Engineer: The target is a PARP-type domain-containing protein from Hoylesella, possibly just one domain of it: MKAINNKIVRARKPHHCDFCGCKIEKGAMYNLQFNKDGGDVWSNREHLECFELTSIIEFGDYDGITEQLFCEAIQDYIYKNHYDENLDDISDEWQKLNRYEASKRILQELNEAGVKHLKLSI

The starting design is a 68-residue minibinder: QSELERIIEAILSFYQAVQQGEITDKETIKAKADEIEEFWENYGDELPSEYRIALRIIYNNLLAFLNQ

Structure prediction before any mutation:
């Protein structure tokens, strides 16, 4: 999969995020990504926060980031960093979050830890 | 609307014009990129995450246009 073009767009109606699977609300800014693979052309839409996470979290050596890969990476992060030994599971506070809420908190934690690409330019 | 929100909307409108080919002058685009960089240095830490990410994407795409 290859991204041909990316645009920042305000949503004129609700959409879904192709990374976390959650709703992009009307009026939100999101990344509109045009893709090409094997003669197929399609569009993806992602929350800006989810898109930002793809530049920070390692997804392995895959050709493109799918919703499945993104969600697995999110789950792996939470399990590694927020495991509760008493529950033998991730903490209650993280279990309550939908994927978009989780993505935003992970991004916040990485920014606060200085593990970030906070430079204006790449 | 706040002054911050006005500035962000103006930057978004500028970027949309560049993407649509309505603004192609590299000196004009360079000046806007410089303005964004100064704004980021002065106010970047105070921006909501949505706006910070949008500015980073816009700036890098403007730089890419200039470096073609």
């Amino acid at each position: 999969m290859k991204a041909i073009n990316n645009k920042i767009v305000r949503a004129r109606k609700p959409h879904h995020c192709d990374f976390c699977g959650c709703k992009i609300e009307k009026g939100a800014m999101y990344n509109l990504q045009f893709n090409k693979d094997g003669g197929d052309v399609w569009s993806n839409r992602e929350h800006l926060e989810c898109f930002e996470l793809t530049s920070i979290i390692e997804f392995g050596d895959y050709d493109g980031i799918t919703e499945q890969l993104f969600c697995e990476a999110i789950q792996d992060y939470i399990y590694k960093n927020h495991y509760d030994e008493n529950l033998d599971d991730i903490s209650d506070e993280w279990q309550k979050l939908n994927r978009y809420e989780a993505s935003k908190r992970i991004l916040q934690e990485l920014n606060e830890a200085g593990v970030k690409h906070l430079k204006l330019s790449i | 609307q706040s002054e911050l929100e006005r500035i962000i909307e103006a930057i978004l409108s500028f970027y949309q014009a560049v993407q649509q080919g309505e603004i192609t002058d590299k000196e004009t685009i360079k000046a806007k990129a410089d303005e964004i960089e100064e704004f980021w240095e002065n106010y970047g830490d105070e921006l909501p995450s949505e706006y910070r990410i949008a500015l980073r994407i816009i700036y890098n795409n403007l730089l890419a246009f200039l470096n073609q």

Where do they meet?

Analyst: Binder helix 3 lays I53, A54, I57 and I58 across a largely hydrophobic patch formed by target I8, M29, L48 and F51, while its R56 pairs with target E52. Helix 1 runs beside the target strand carrying N6, K7, I8 and R10. Every structure and outcome here is computed rather than measured.

Engineer: The starting design is the current lead. How do its replacements E50W and Y59E affect the predicted favourability of binding?

Analyst: It is predicted to go down. Binder E50 rests against target M29 and hydrogen-bonds to its backbone, while Y59 only grazes target S121. The variant cannot be placed reliably, and neither replacement can be blamed alone.

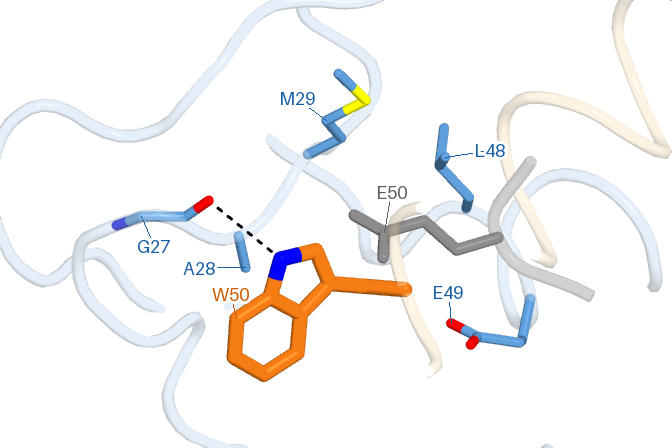
E50W near target G27, A28, M29, L48 and E49, with the old side chain gray, the new one orange and target residues blue. In every panel, a dashed line is a polar contact in that particular model; only those that persist from model to model count as bonds in the text.

Engineer: What would you expect E27R to do to binding strength?

Analyst: Probably nothing. This helix 2 position makes no lasting target contact with either charge, so the lead stays.

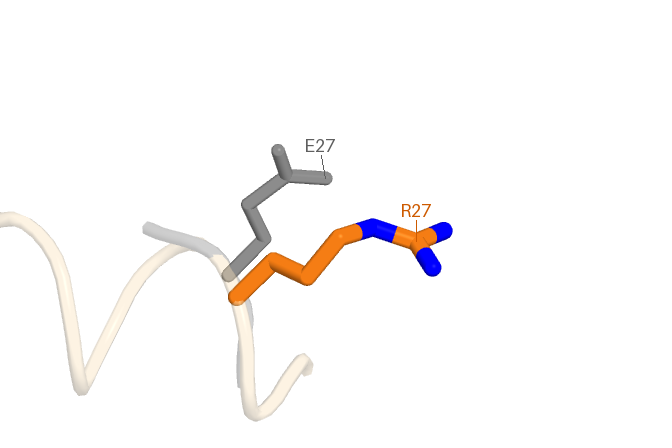
E27R, with no target residue close enough to draw.

Engineer: Would a variant with L12K and E50F beat the current lead?

Analyst: Probably not; it is predicted to fall short. Binder L12 leans on target I8, and E50 holds the target's M29 backbone. Lysine brings charge to a hydrophobic contact and phenylalanine cannot make the hydrogen bond, but with the pose uncertain, either could be responsible.

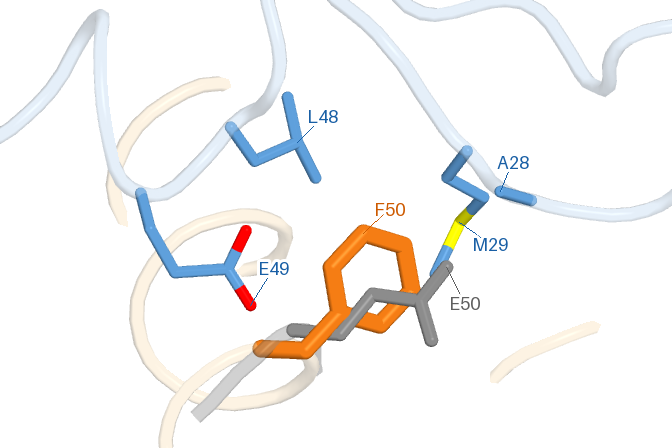
E50F near target A28, M29, L48 and E49, with the variant laid onto the earlier design's pose.

Engineer: In which direction do Q16E and I58K push binding?

Analyst: Downward, by prediction, and no dependable pose emerges. Binder Q16 brushes target I8 and I58 sits against it, so the variant may suffer from putting charges beside that hydrophobic side chain.

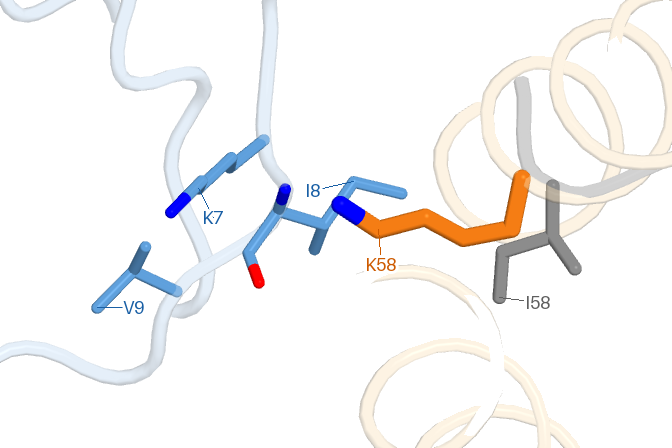
I58K near target K7, I8 and V9, with the variant laid onto the earlier design's pose.

Engineer: Is E50W with Y59S predicted to bind weaker than the current lead, or stronger?

Analyst: Weaker, the prediction says, again without a settled pose. Serine and glutamate at binder position 59 both accompany a loss, which casts suspicion on the shared E50W, though both variants also remove the tyrosine.

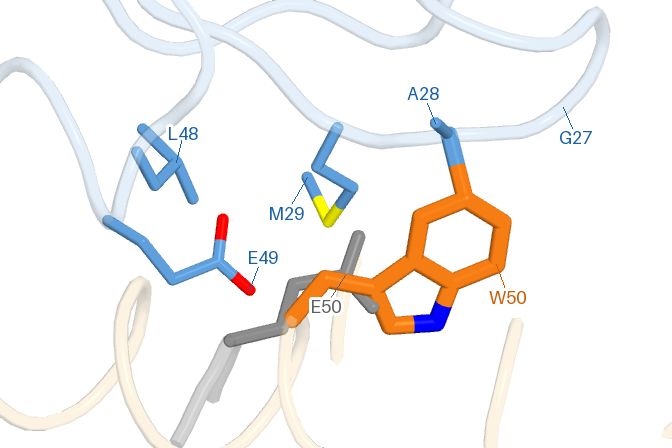
E50W near target G27, A28, M29, L48 and E49.

Engineer: What is the expected outcome of E50R alone?

Analyst: Diminished binding is predicted, with the placement unresolved. This isolates binder position 50. Arginine, tryptophan and phenylalanine all lack glutamate's carboxylate, so losing that acceptor for the target's M29 backbone is a plausible common cause.

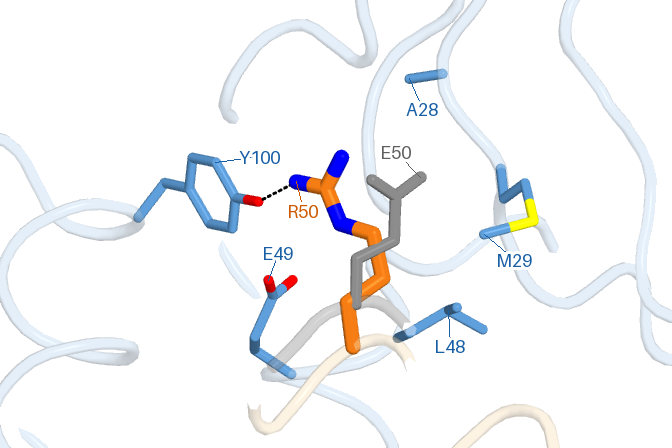
E50R near target A28, M29, L48, E49 and Y100.

Engineer: How do W40M and I53Y affect the computed favourability of binding?

Analyst: It is predicted to drop. Binder W40 only skims target L118, but I53 nestles among target L48, E49, E52 and L107. Tyrosine may be too bulky there, although the pose is unreliable and W40M could contribute.

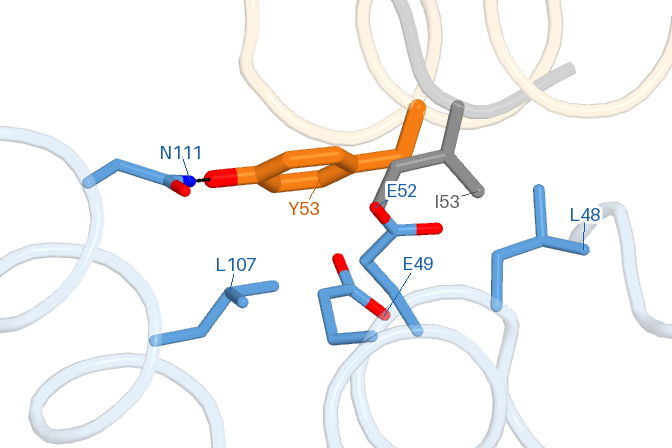
I53Y near target L48, E49, E52, L107 and N111.

Engineer: What would you expect from E50F with R52Q?

Analyst: Weaker binding is predicted, and no convincing arrangement emerges. Binder R52 has no regular target partner, so losing E50's hydrogen bond to target M29 is the likelier explanation.

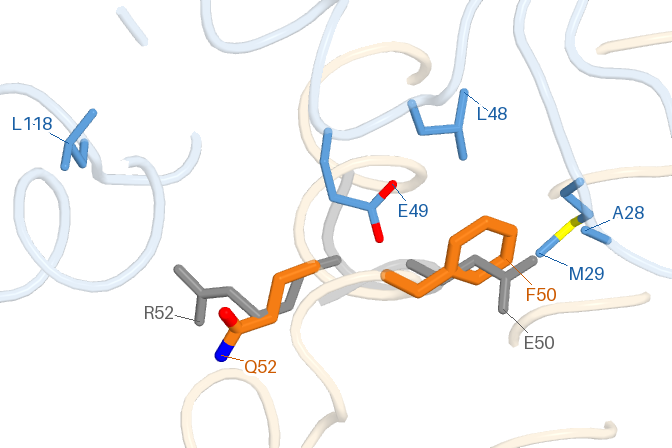
E50F and R52Q near target A28, M29, L48, E49 and L118.

Engineer: If the L12I variant were built, would it beat the current lead?

Analyst: Probably not; they are predicted to be even. Leucine's contact with target I8 gives way to light touches on I8 and M29, while binder E50 gains a salt bridge to target R10. A similar hydrophobic side chain seems tolerated, but it is not carried forward.

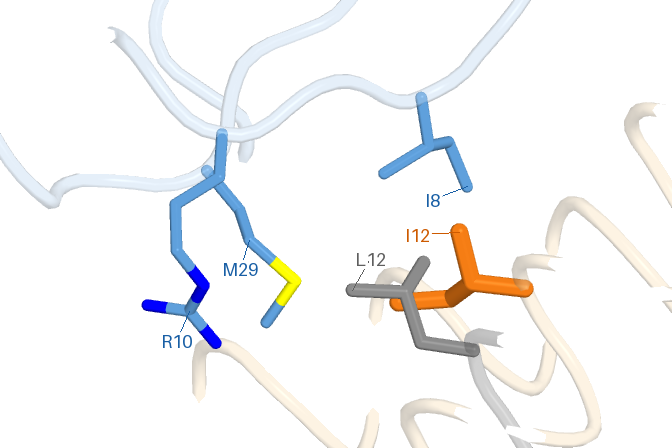
L12I near target I8, R10 and M29.

Engineer: Which way do E9S and I58L push binding?

Analyst: Nowhere; it is predicted to stay put. Leucine keeps binder position 58 against target I8. Serine gives up E9's salt bridge to target R10, and binder Q19 and N60 lose contacts too, so those interactions look dispensable in this variant. The lead is unchanged.

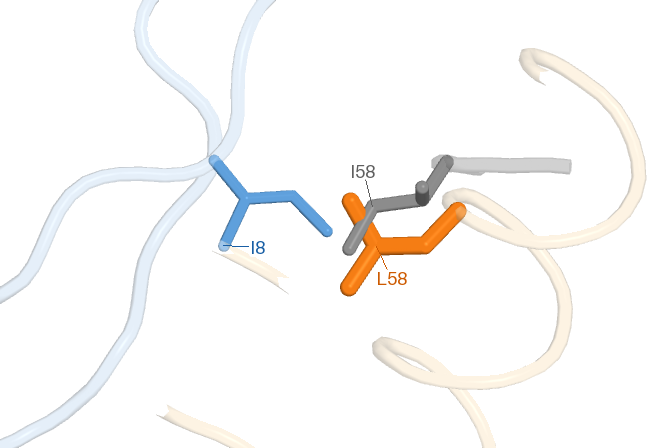
I58L near target I8.

Engineer: Is the Q16N variant expected to bind weaker than the current lead, or stronger?

Analyst: Far stronger, by prediction, and it becomes the current lead. Where glutamine hardly reaches target I8, asparagine hydrogen-bonds to its backbone and lies against target K7. The shorter side chain apparently places its amide just where the strand can use it. Binder Q20 also meets K7 and E50 bridges to target R10, though A54 and N60 loosen their contacts.

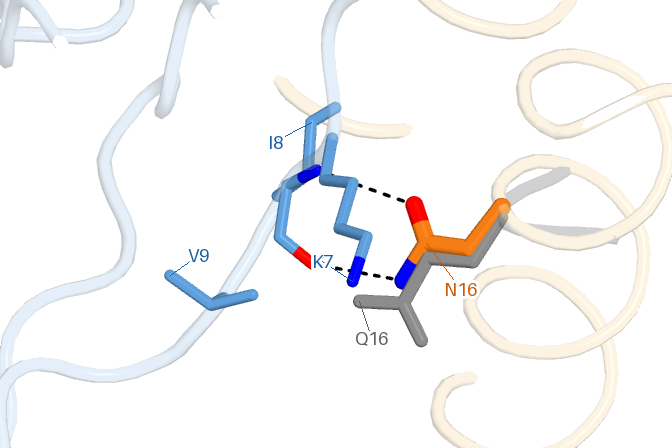
Q16N near target K7, I8 and V9, with the old binder laid onto the new pose.

Engineer: What is the expected outcome of Q19K with E41D?

Analyst: Binding is predicted to diminish. Lysine still touches target N6 but loses Q19's hydrogen bond to its backbone, while binder position 41 stays clear of the target. That bond is the likelier cause, and a new contact between binder Y59 and target K119 does not compensate.

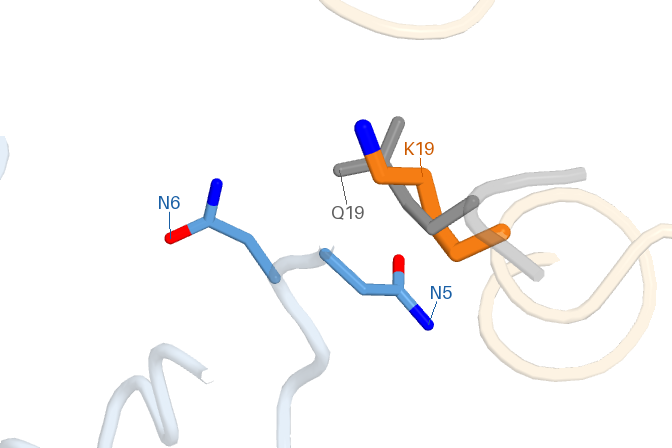
Q19K near target N5 and N6.

Engineer: How do N60R and N61Q affect the modelled favourability of binding?

Analyst: It is predicted to go up, and both join the current lead. Binder N60 only grazes target H117 and L120, whereas the long, positive arginine forms a salt bridge with target E52 and a hydrogen bond with S55. Q61 newly brushes target N6 and F51. Binder R56 gains a hydrogen bond to target N111, and E9 loses its bridge to R10. Arginine looks the main contributor, but no variant separates the pair.

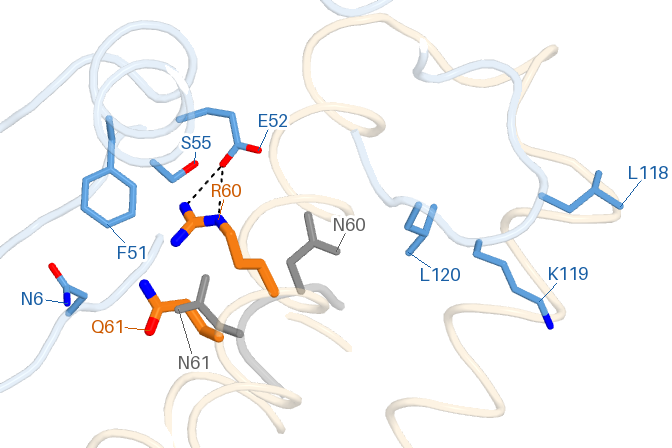
N60R and N61Q near target N6, F51, E52, S55, L118, K119 and L120.

Engineer: What would you expect L12R and I57G to do?

Analyst: They are predicted to weaken binding greatly, leaving no trustworthy pose. Binder I57 fills the space between target I8, L48, F51 and E52. Glycine would empty it and may destabilise the helix, while arginine brings charge to L12's contact with I8. Their shares are unknown.

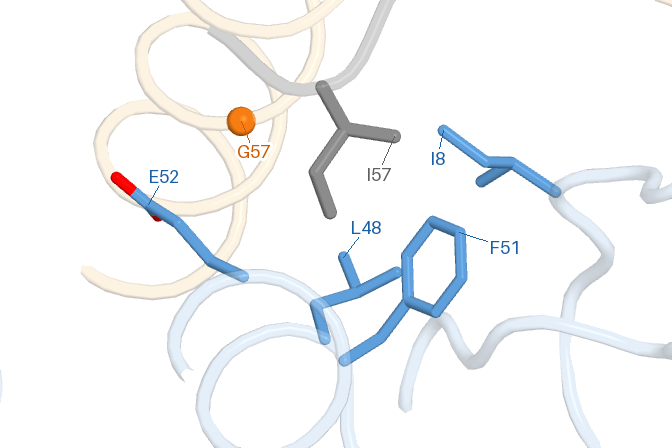
I57G near target I8, L48, F51 and E52.

Engineer: Would a variant with E50M and I57K beat the current lead?

Analyst: No, it is predicted to fall far short, and its placement is uncertain. Methionine cannot reproduce binder E50's salt bridge to target R10 or its bond to the M29 backbone. Lysine would put a charge in I57's mostly hydrophobic pocket. Either could be costly.

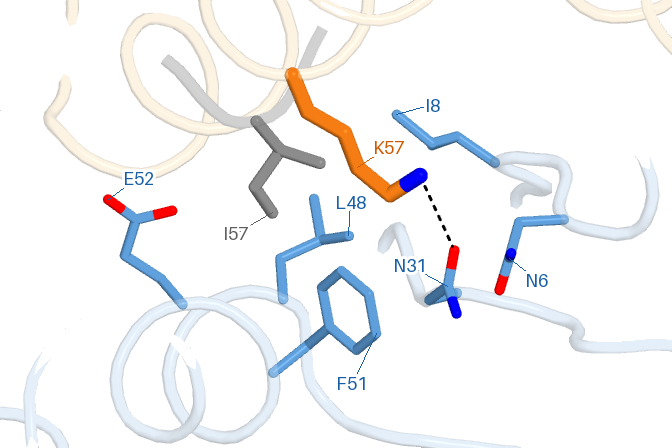
I57K near target N6, I8, N31, L48, F51 and E52.

Engineer: In which direction does A54I push binding?

Analyst: Sharply downward, by prediction. Alanine lightly touches target I8, M29 and L48. Isoleucine presses on I8 and M29, but binder Y51 loses M29, I58 loses I8, and R56 loses its bond to target N111. The extra bulk seems to prop the helix away from the surface.

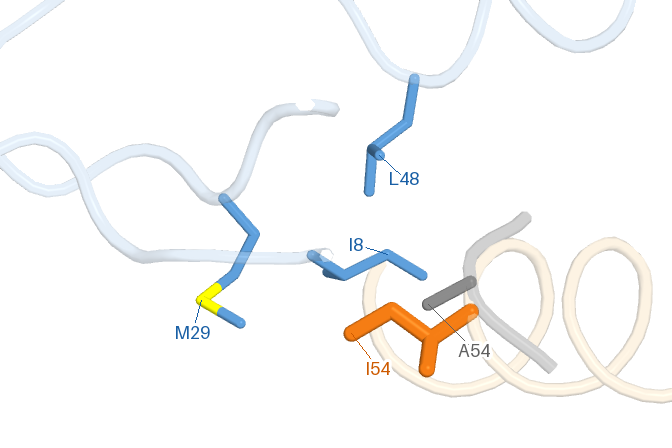
A54I near target I8, M29 and L48.

Engineer: Is Q20D with K26R predicted to bind weaker than the current lead, or stronger?

Analyst: Stronger, as modelled, and both are carried forward. Aspartate keeps binder position 20 against target K7 and adds a salt bridge to it. Nearby, binder Y15 gains a hydrogen bond to the target's N6 backbone, and Q19's backbone bonds to target N5. Position 26 has no stable target contact either way, so Q20D is the probable source, though it is not isolated.

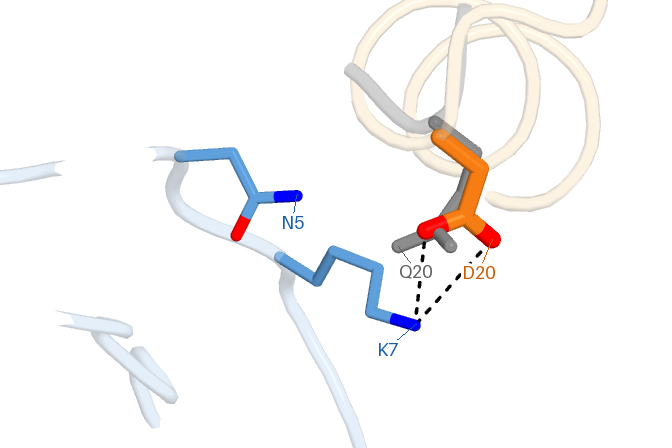
Q20D near target N5 and K7.

Engineer: What is the expected outcome of R52Q with A54I?

Analyst: Diminished binding is expected. Binder position 52 stays out of contact. I54 meets target M29, but binder Y51 again loses that residue, E50 loses its bridge to target R10, and R60 slips off target S55. This fits the crowding inferred for A54I alone.

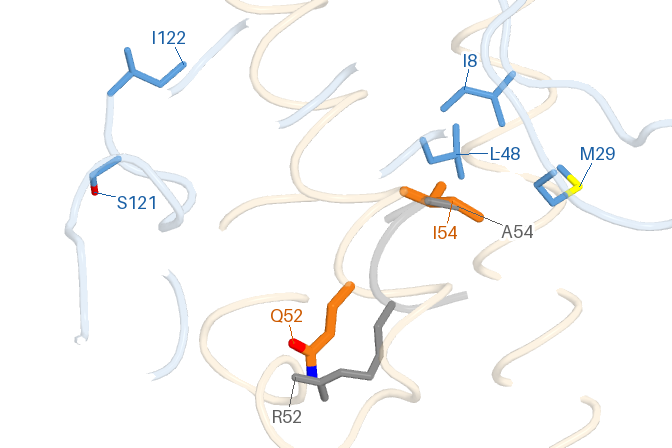
A54I and R52Q near target I8, M29, L48, S121 and I122.

Engineer: How does E37L affect the predicted favourability of binding?

Analyst: It is predicted to be unaffected. Binder E37 forms a salt bridge with target K119, whereas leucine lies against K119 and L120. The added nonpolar contact may offset the lost charge pair, and the lead keeps E37.

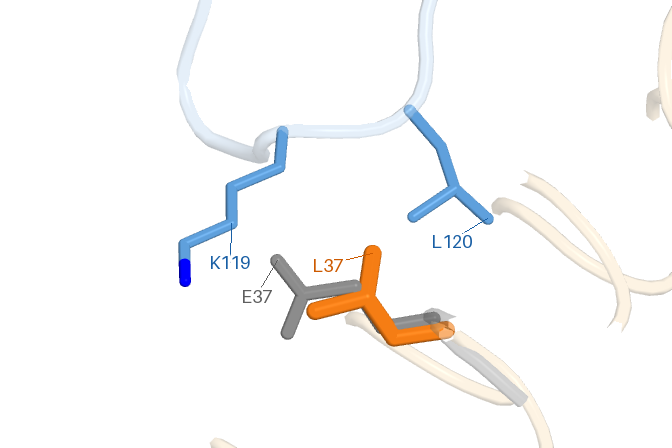
E37L near target K119 and L120.

Engineer: Which design is best overall?

Analyst: The one carrying Q16N, Q20D, K26R, N60R and N61Q: QSELERIIEAILSFYNAVQDGEITDRETIKAKADEIEEFWENYGDELPSEYRIALRIIYRQLLAFLNQ

It is predicted to bind far better than the starting design, and its interface is modelled with confidence.

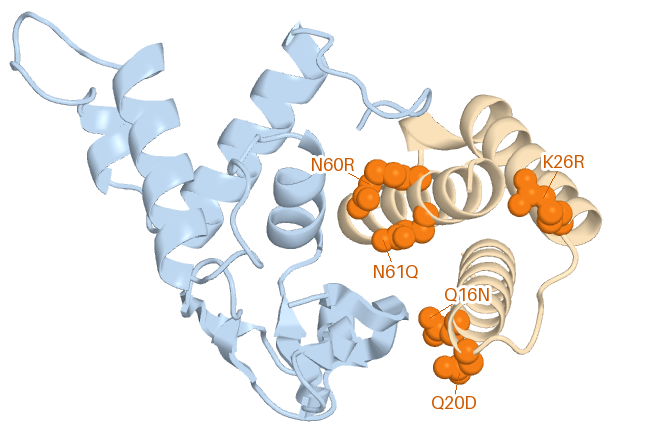
The whole final complex, with the target pale blue, the binder pale orange and side chains that differ from the start as orange spheres.

Engineer: So what does this target want from a binder?

Analyst: The predictions favor a snug hydrophobic centre with well-placed polar groups around it. Binder L12, I53, I57 and I58 cover target I8, M29, L48 and F51. Isoleucine at 12 and leucine at 58 appear tolerated, while position 54 does better with small alanine than with isoleucine.

Along the target strand from N5 to I8, they favor backbone hydrogen bonds from binder Y15, N16 and Q19, with aspartate at 20 facing target K7. Binder position 50 wants its glutamate, for target R10 and the M29 backbone, and arginines at binder 56 and 60 suit target E52. Binder positions 27 and 37 look permissive.

The clearest things to avoid are replacing E50 and enlarging A54. Charges at 12, 57 or 58, glycine at 57, tyrosine at 53 and lysine at 19 also accompany weaker predicted binding, though each appears only alongside another replacement.